# Side-chain swaps in a nanobody modelled against a PilZ domain protein

Target, a PilZ domain-containing protein from Alkalimarinus: MPLAAEKRKHPRIKVSFDVEVRHPLNGVAHYQTRDMSDTGMFVISKASEIVAQEGEIVRVLIETASFVEPMTVDMRVVRHTSDGKALSFI

Starting binder, a 120-residue nanobody: QVQLVESGGGLVQPGGSLRLSCAASGFTFSSYAMSWVRQAPGEGFEWVSSISPGGSVLDGDSAKGRFTTSRDDAKNTLYLQMSNLQPEDTGVYYCATTPNIDIPFALDSWGQGTQVTVSS

Backbone model:
Amino acid sequence: MPLAAEKRKHPRIKVSFDVEVRHPLNGVAHYQTRDMSDTGMFVISKASEIVAQEGEIVRVLIETASFVEPMTVDMRVVRHTSDGKALSFI
Amino acid sequence: QVQLVESGGGLVQPGGSLRLSCAASGFTFSSYAMSWVRQAPGEGFEWVSSISPGGSVLDGDSAKGRFTTSRDDAKNTLYLQMSNLQPEDTGVYYCATTPNIDIPFALDSWGQGTQVTVSS
Repeated sequence: MPLAAEKRKHPRIKVSFDVEVRHPLNGVAHYQTRDMSDTGMFVISKASEIVAQEGEIVRVLIETASFVEPMTVDMRVVRHTSDGKALSFI
Repeated sequence: QVQLVESGGGLVQPGGSLRLSCAASGFTFSSYAMSWVRQAPGEGFEWVSSISPGGSVLDGDSAKGRFTTSRDDAKNTLYLQMSNLQPEDTGVYYCATTPNIDIPFALDSWGQGTQVTVSS
């Protein structure tokens, strides 16, 4: 019997894409992703770089993640850490 | 039931080439985006590439310039042609389905992997 495909708990995959994070009032920041999953992403940033607060919605342009065009999605800021920001898809 | 079986891994010398295959069954292969990911010893997973149902390819940093991803929908097979392999390419290479075309590295079903070892 050939092996059935393994269902993995949604691991975060190391990927490095450029992203533009736009806050409706505070402007735009540019980051690179560290990892992504089907539920969100982590972007690399300094702890002092805060364009949006936890809980706020930002518009994210993912410049190389789409097969056709740069992808724009709304995301929620979940957490700031010393090395970056966790964002979740809405 | 989705089945993905990778093959074509092996031991190669630096600068060598390998062609990996992923035989798919249990779903409509031509309608799915597919991905290659790899895991080096002691490390997390790294995205290598993805290919859309229409054959468009997105390459990760490790693949650019050296690896070519293709698919043959008539044979339900995904391919990774690797060239100029180096020791840092050593790892287990997995194919996976990518159910959300807008998030090509969000993976669902995974194969068992095939070992690639680059050593002199």

The site spans the target's N-terminal tail, the strand from Ile13 to Phe17, Met36 to Asp38, and a loop around Phe67. The binder's framework residues Phe45 and Trp47 form backbone hydrogen bonds with target Lys14. CDR2 rests against the loop, while CDR3 covers hydrophobic target residues including Val15, Met36 and Met71.

Nothing here was made or assayed, so all structures and binding effects are computed. Numbering is sequential along each chain, not by an antibody scheme. Each mutant carries swaps in the binder and is built from and compared with the incumbent, the best design so far.

## CDR2 and the base of CDR3

I51M+L107M changes Ile51, which grazes target Phe67, and Leu107, which lies against target Ile13. The modelled interaction is essentially unchanged, and the starting design stays. Met51 makes no lasting contact, while Met107 still meets Ile13, suggesting that either hydrophobic side chain can serve there.

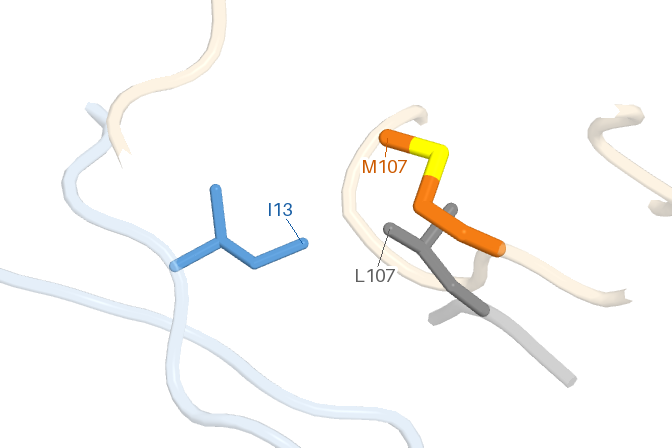
L107M beside target Ile13, with the old side chain gray, the new one orange and target residues blue. Here and below, any dashes link polar atoms that lie close in one sampled model; the text counts only contacts that most of the models share.

S50D+S52D replaces two CDR2 serines that touch target Phe67. The mutant comes out behind in the prediction. The binder shifts, and although Asp52 keeps the contact, binder residues 50, 58 and 104 lose it. Carboxylates are costly to strip of water and probably suit an aromatic neighbour poorly.

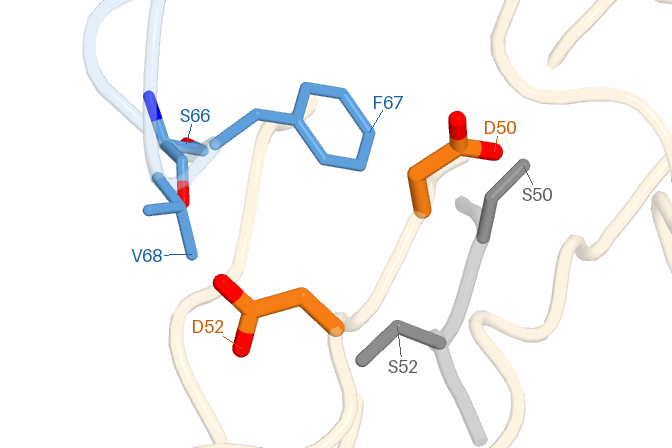
S50D+S52D with target Ser66, Phe67 and Val68.

S56T+D108I alters Ser56, at the edge of target Phe67, and Asp108, which forms a salt bridge with target Lys7. The prediction is about level, so neither swap is kept. In a shifted pose, Thr56 meets target Ser66 and Ile108 meets target Asp38. Either the salt bridge contributes little or new packing offsets its loss.

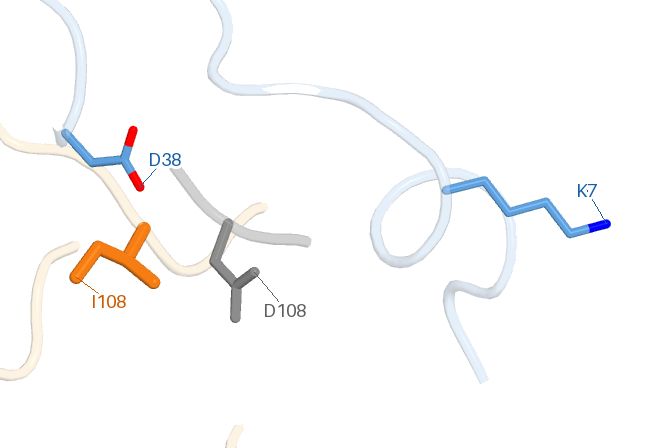
D108I with target Lys7 and Asp38.

## The middle of CDR3

D102Q+F105A replaces Asp102, in faint contact with target Ala65 and Met71, and Phe105, which covers target Val15, Phe17 and Met36. The modelled interaction gets much stronger, and this mutant becomes the incumbent.

The binder settles differently. Gln102 lies against target Ile62, Val68 and Met71, and hydrogen-bonds to Thr64 and to the backbone of Thr64, Ala65 and Glu69. Ala105 fits against target Ile13, Met36 and Ser37. Glutamine is longer than aspartate and can donate hydrogen bonds to backbone carbonyls, while losing the phenyl ring may let CDR3 reseat. Their separate contributions are unknown.

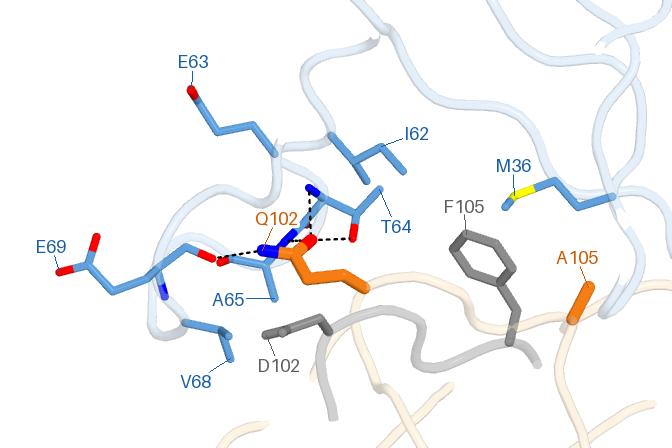
D102Q+F105A, with the old binder laid onto the new pose, near target Met36, Ile62, Thr64, Ala65, Val68 and Glu69.

Q102L+P104W changes that glutamine and Pro104, which now rests on target Val15 and Phe17. It scores far below the incumbent. Leu102 retains only target Met71, and Trp104 meets target Met36 and Ile62 as the pose moves. Leucine's side chain cannot hydrogen-bond, and tryptophan may be too bulky for the proline's place.

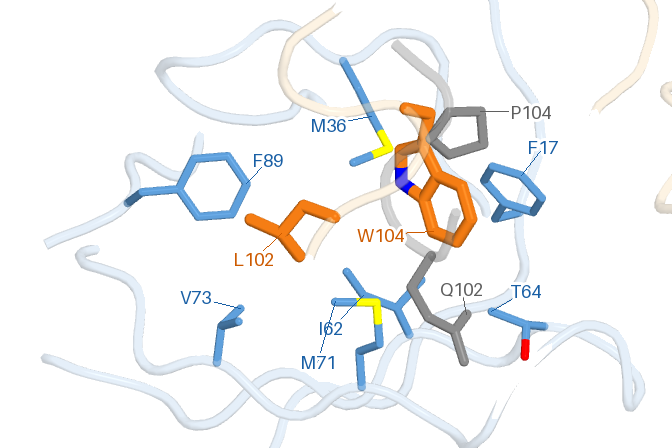
Q102L+P104W, with the old binder laid onto the new pose, near target Phe17, Met36, Ile62, Thr64 and Met71.

In L58F+I103E, the outgoing residues are Leu58, against target Thr64, and Ile103, against target Met36, Met71 and Phe89. The mutant falls far behind in the prediction, with no reliable binding arrangement. A charge in that hydrophobic patch is a plausible cause, though the larger ring at 58 may also matter.

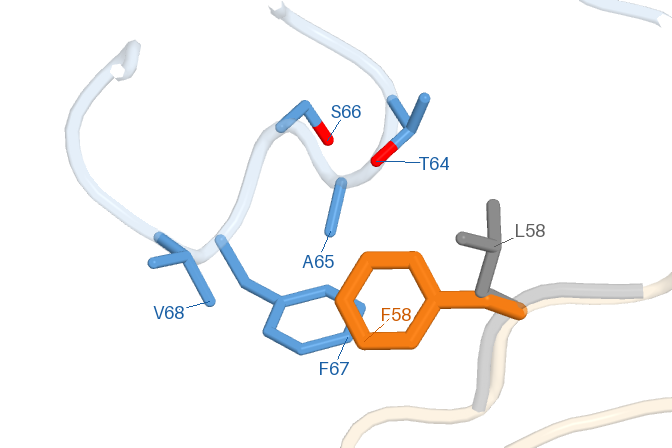
L58F, with the mutant laid onto the earlier pose, beside target Thr64 to Val68.

Q102P+I103L replaces both the loop-binding glutamine and the isoleucine in that patch. The modelled interaction gets much weaker. The pose shifts, Pro102 only brushes target Thr64 and Val68, and Leu103 meets target Met36 and Ile62 but not Met71. Proline removes the hydrogen bonds and restricts the backbone, so leucine alone cannot be blamed.

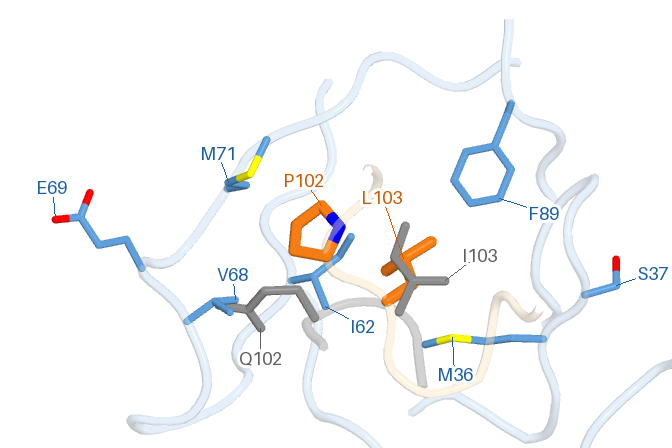
Q102P+I103L with target Met36, Ile62, Val68, Glu69, Met71 and Phe89.

## Around target Asp38 and the Thr64 loop

V57T+A106V changes Val57, which skims target Phe67, and Ala106, which touches target Asp38. The mutant comes out ahead in the prediction and both swaps are carried forward. Each new residue keeps its predecessor's partner, while binder Trp47 and Leu58 gain contact with target Phe17. Valine may fill the space beside Asp38 better, but the contacts give no clear explanation.

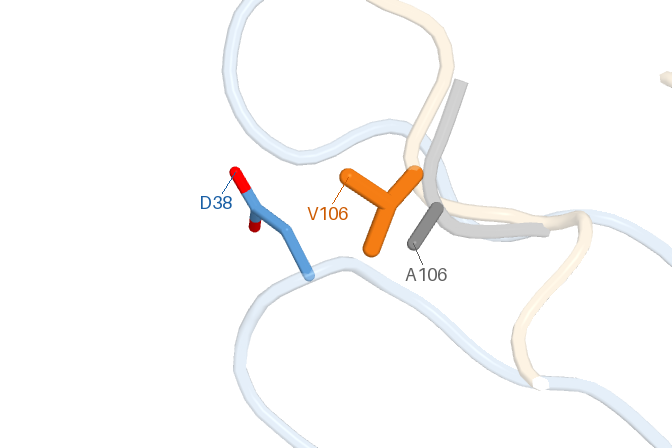
A106V beside target Asp38.

P104R+A105H replaces Pro104, on target Val15 and Phe17, and Ala105, against target Ile13, Met36 and Ser37. It scores well below the incumbent, and the model cannot place it with confidence. Large polar side chains probably fit badly on this close, mostly nonpolar surface.

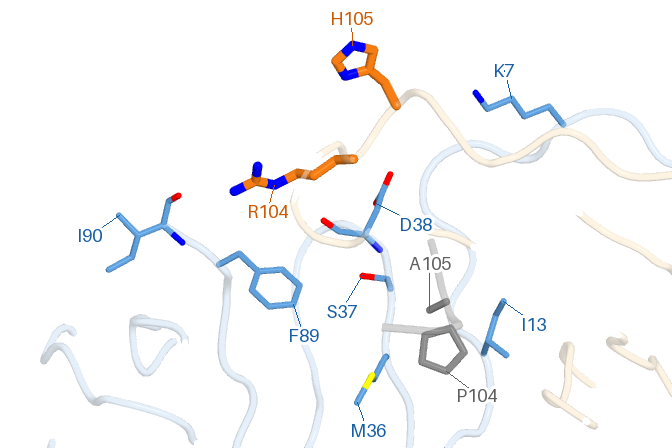
P104R+A105H, with the mutant laid onto the earlier pose, near target Ile13, Met36, Ser37 and Asp38.

T57V+Q102L restores valine at the fringe of target Phe67 and replaces Gln102, now hydrogen-bonded to target Thr64 and the Glu69 backbone. The modelled interaction gets weaker. In a shifted pose, Val57 makes a backbone hydrogen bond to target Ser66, and Leu102 meets target Ile62 and Met71. Binder Asp61 also approaches the like-charged target Asp18. Hydrophobic packing at 102 appears not to replace the amide's bonds.

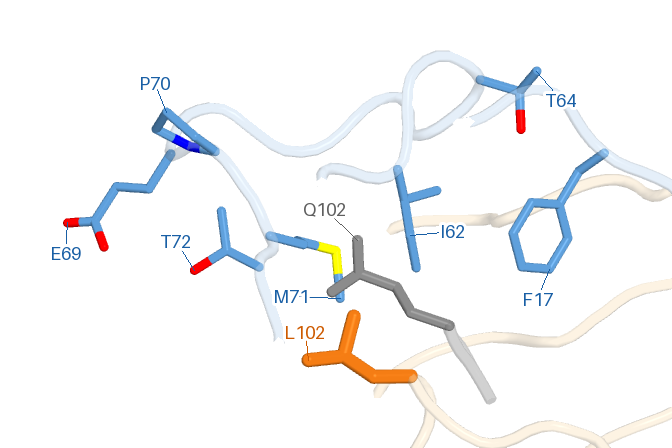
Q102L with target Ile62, Thr64, Glu69 and Met71.

Q102R+L107A alters the same glutamine and the leucine on target Ile13. This mutant lands far behind in the prediction. Arg102 keeps the bond to the target's Glu69 backbone and packs broadly, but loses Thr64. Ala107 leaves Ile13 and forms a backbone hydrogen bond with target Asp38. A donor at 102 is thus no guarantee; arginine's size and charge, or the lost leucine, may be responsible.

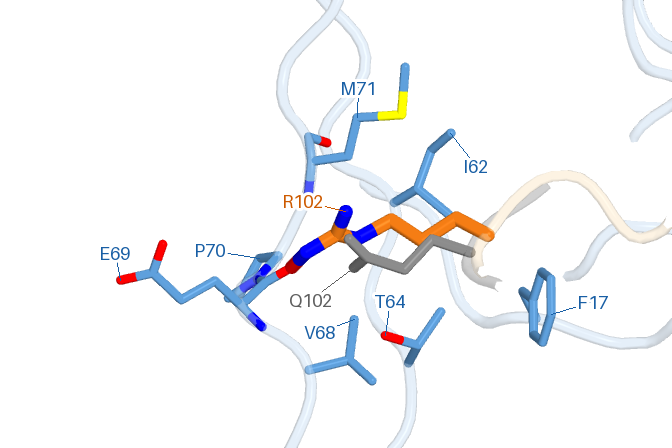
Q102R with target Ile62, Thr64, Val68, Glu69, Pro70 and Met71.

Q102H+P104Y puts rings in place of the hydrogen-bonding Gln102 and of Pro104 on the target strand. The modelled interaction weakens sharply. The binder moves, and His102 touches target Val68 and Met71 without hydrogen bonds. Tyr104 packs on target Phe17 and Ala65 to Phe67, bonding to the backbone of Thr64 and Ala65. These new contacts apparently fail to make up for the arrangement they displace.

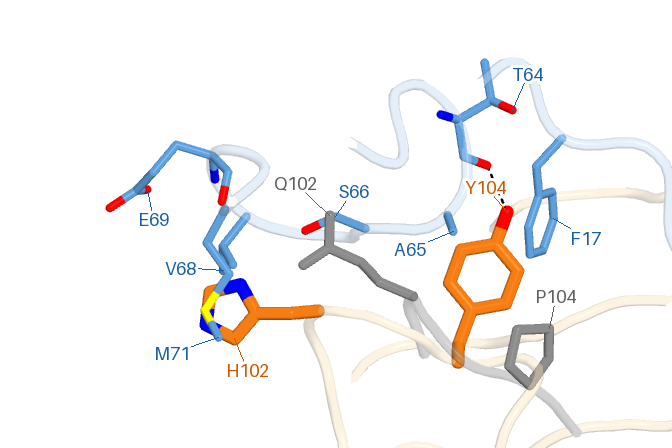
Q102H+P104Y with target Phe17, Thr64, Ala65, Ser66, Val68 and Met71.

## Target Phe67 and the patch around Met36

L58M+T98V changes Leu58, against target Phe17 and Thr64, and Thr98, which has no persistent target contact. It scores above the incumbent and takes its place. Met58 reaches target Ala65 and Phe67, and binder Ile103 adds target Met36 and Ile62, although Gln102 lets go of Thr64. Flexible methionine may follow the loop better. Val98 remains away from the target, but could act through the shape of CDR3.

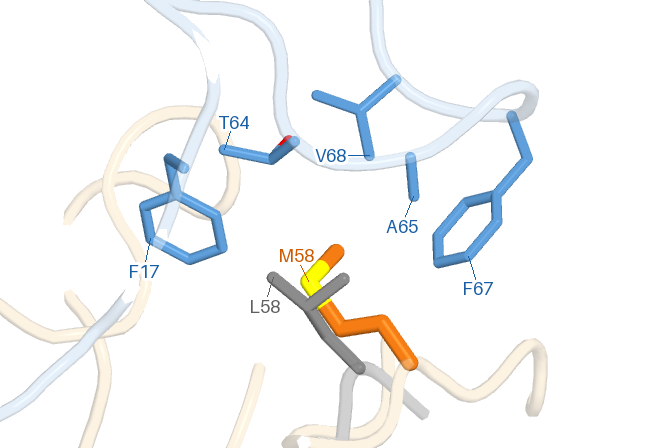
L58M with target Phe17, Thr64, Ala65 and Phe67.

S52W+I103T replaces Ser52, marginally in contact with target Phe67, and Ile103, seated among target Met36, Ile62 and Met71. The prediction puts it far behind and yields no trustworthy complex. Threonine brings less bulk and a hydroxyl to a greasy patch, while tryptophan may crowd the loop.

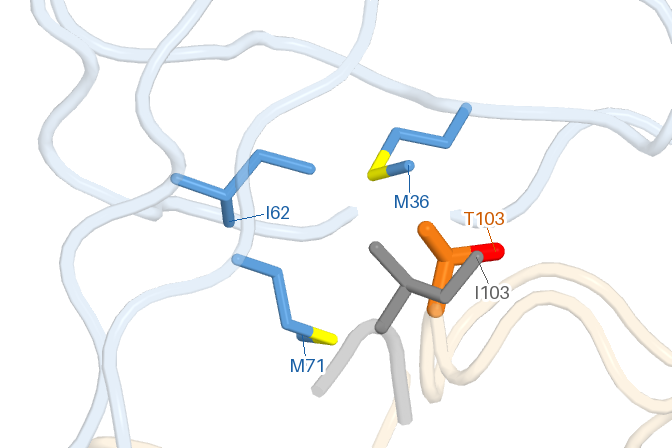
I103T with target Met36, Ile62 and Met71.

T57L+L107P changes two residues now in only light contact, Thr57 with target Phe67 and Leu107 with target Ile13. The mutant scores below the incumbent. Leu57 stays peripheral and Pro107 packs on Ile13, but the pose shifts, parting binder Ile103 from target Met71 and binder Ala105 from Ile13. Proline may distort CDR3.

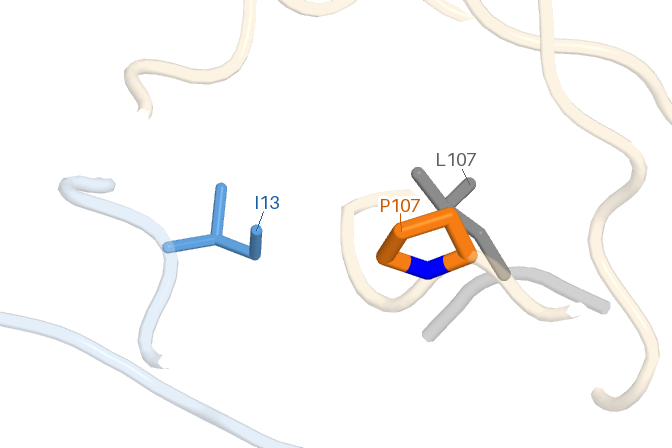
L107P beside target Ile13.

I101L+A105N alters Ile101, on target Val68, and Ala105, on target Ile13 and Val15. The modelled interaction is considerably weaker. Leu101 keeps Val68, whereas Asn105 trades Ile13 for target Met36. An amide without a hydrogen-bond partner among nonpolar residues seems the likelier cause.

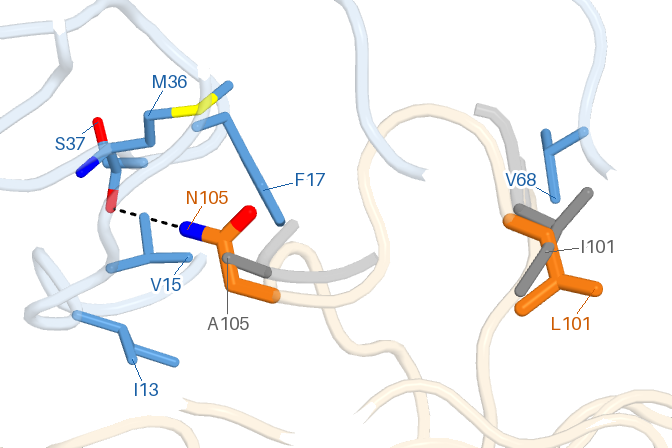
I101L+A105N with target Ile13, Val15, Met36 and Val68.

I103P+V106N replaces Ile103 in the hydrophobic patch and Val106 beside target Asp38. It comes out far behind in the prediction. Pro103 retains only target Met36, and Asn106 hardly reaches Asp38. As the pose moves, binder Gln102 loses target Val68 and its bond to the Glu69 backbone, suggesting that these neighbouring CDR3 contacts depend on one another.

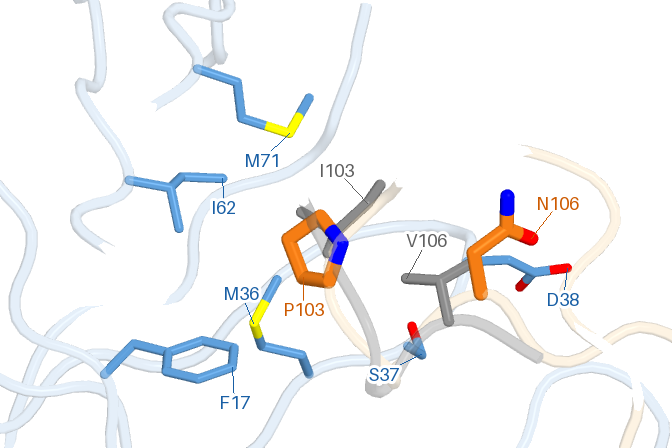
I103P+V106N with target Met36, Asp38, Ile62 and Met71.

## What the target asks of a binder

The best design carries V57T+L58M+T98V+D102Q+F105A+A106V. It scores far above the start, and its predicted interface is confident.

Final sequence: QVQLVESGGGLVQPGGSLRLSCAASGFTFSSYAMSWVRQAPGEGFEWVSSISPGGSTMDGDSAKGRFTTSRDDAKNTLYLQMSNLQPEDTGVYYCATVPNIQIPAVLDSWGQGTQVTVSS

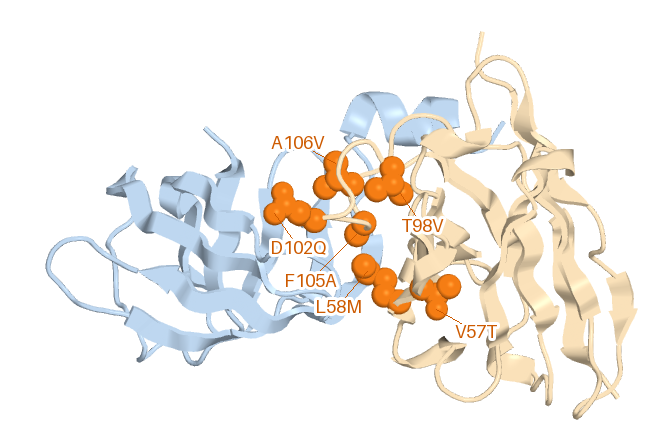
The whole final complex, with the target pale blue, the binder pale orange and the side chains that differ from the start as orange spheres.

The predictions favor an interface centred on binder residues 102 to 106, although every swap was paired with another, so single-position preferences are inferences. Position 102 favors glutamine, whose neutral amide bonds to the backbone of target Glu69 and Pro70 while its stem lies on Val68 and Met71. Position 103 favors isoleucine against target Met36, Ile62 and Met71. Compact nonpolar residues suit the rest: proline at 104 by target Phe17, alanine at 105 by Ile13 and Val15, and valine at 106 by Asp38.

Around this core, the predictions favor methionine at 58 against target Ala65 and Phe67. The binder's Phe45 and Trp47, never varied, hold the target strand through packing and backbone hydrogen bonds. Positions 51, 56 and 108 tolerate the swaps tried, and 107 accepts methionine.

The predictions argue against replacing Gln102, putting polar or charged groups at 103 and 105, enlarging 104, adding prolines to CDR3, and placing acidic residues beside target Phe67.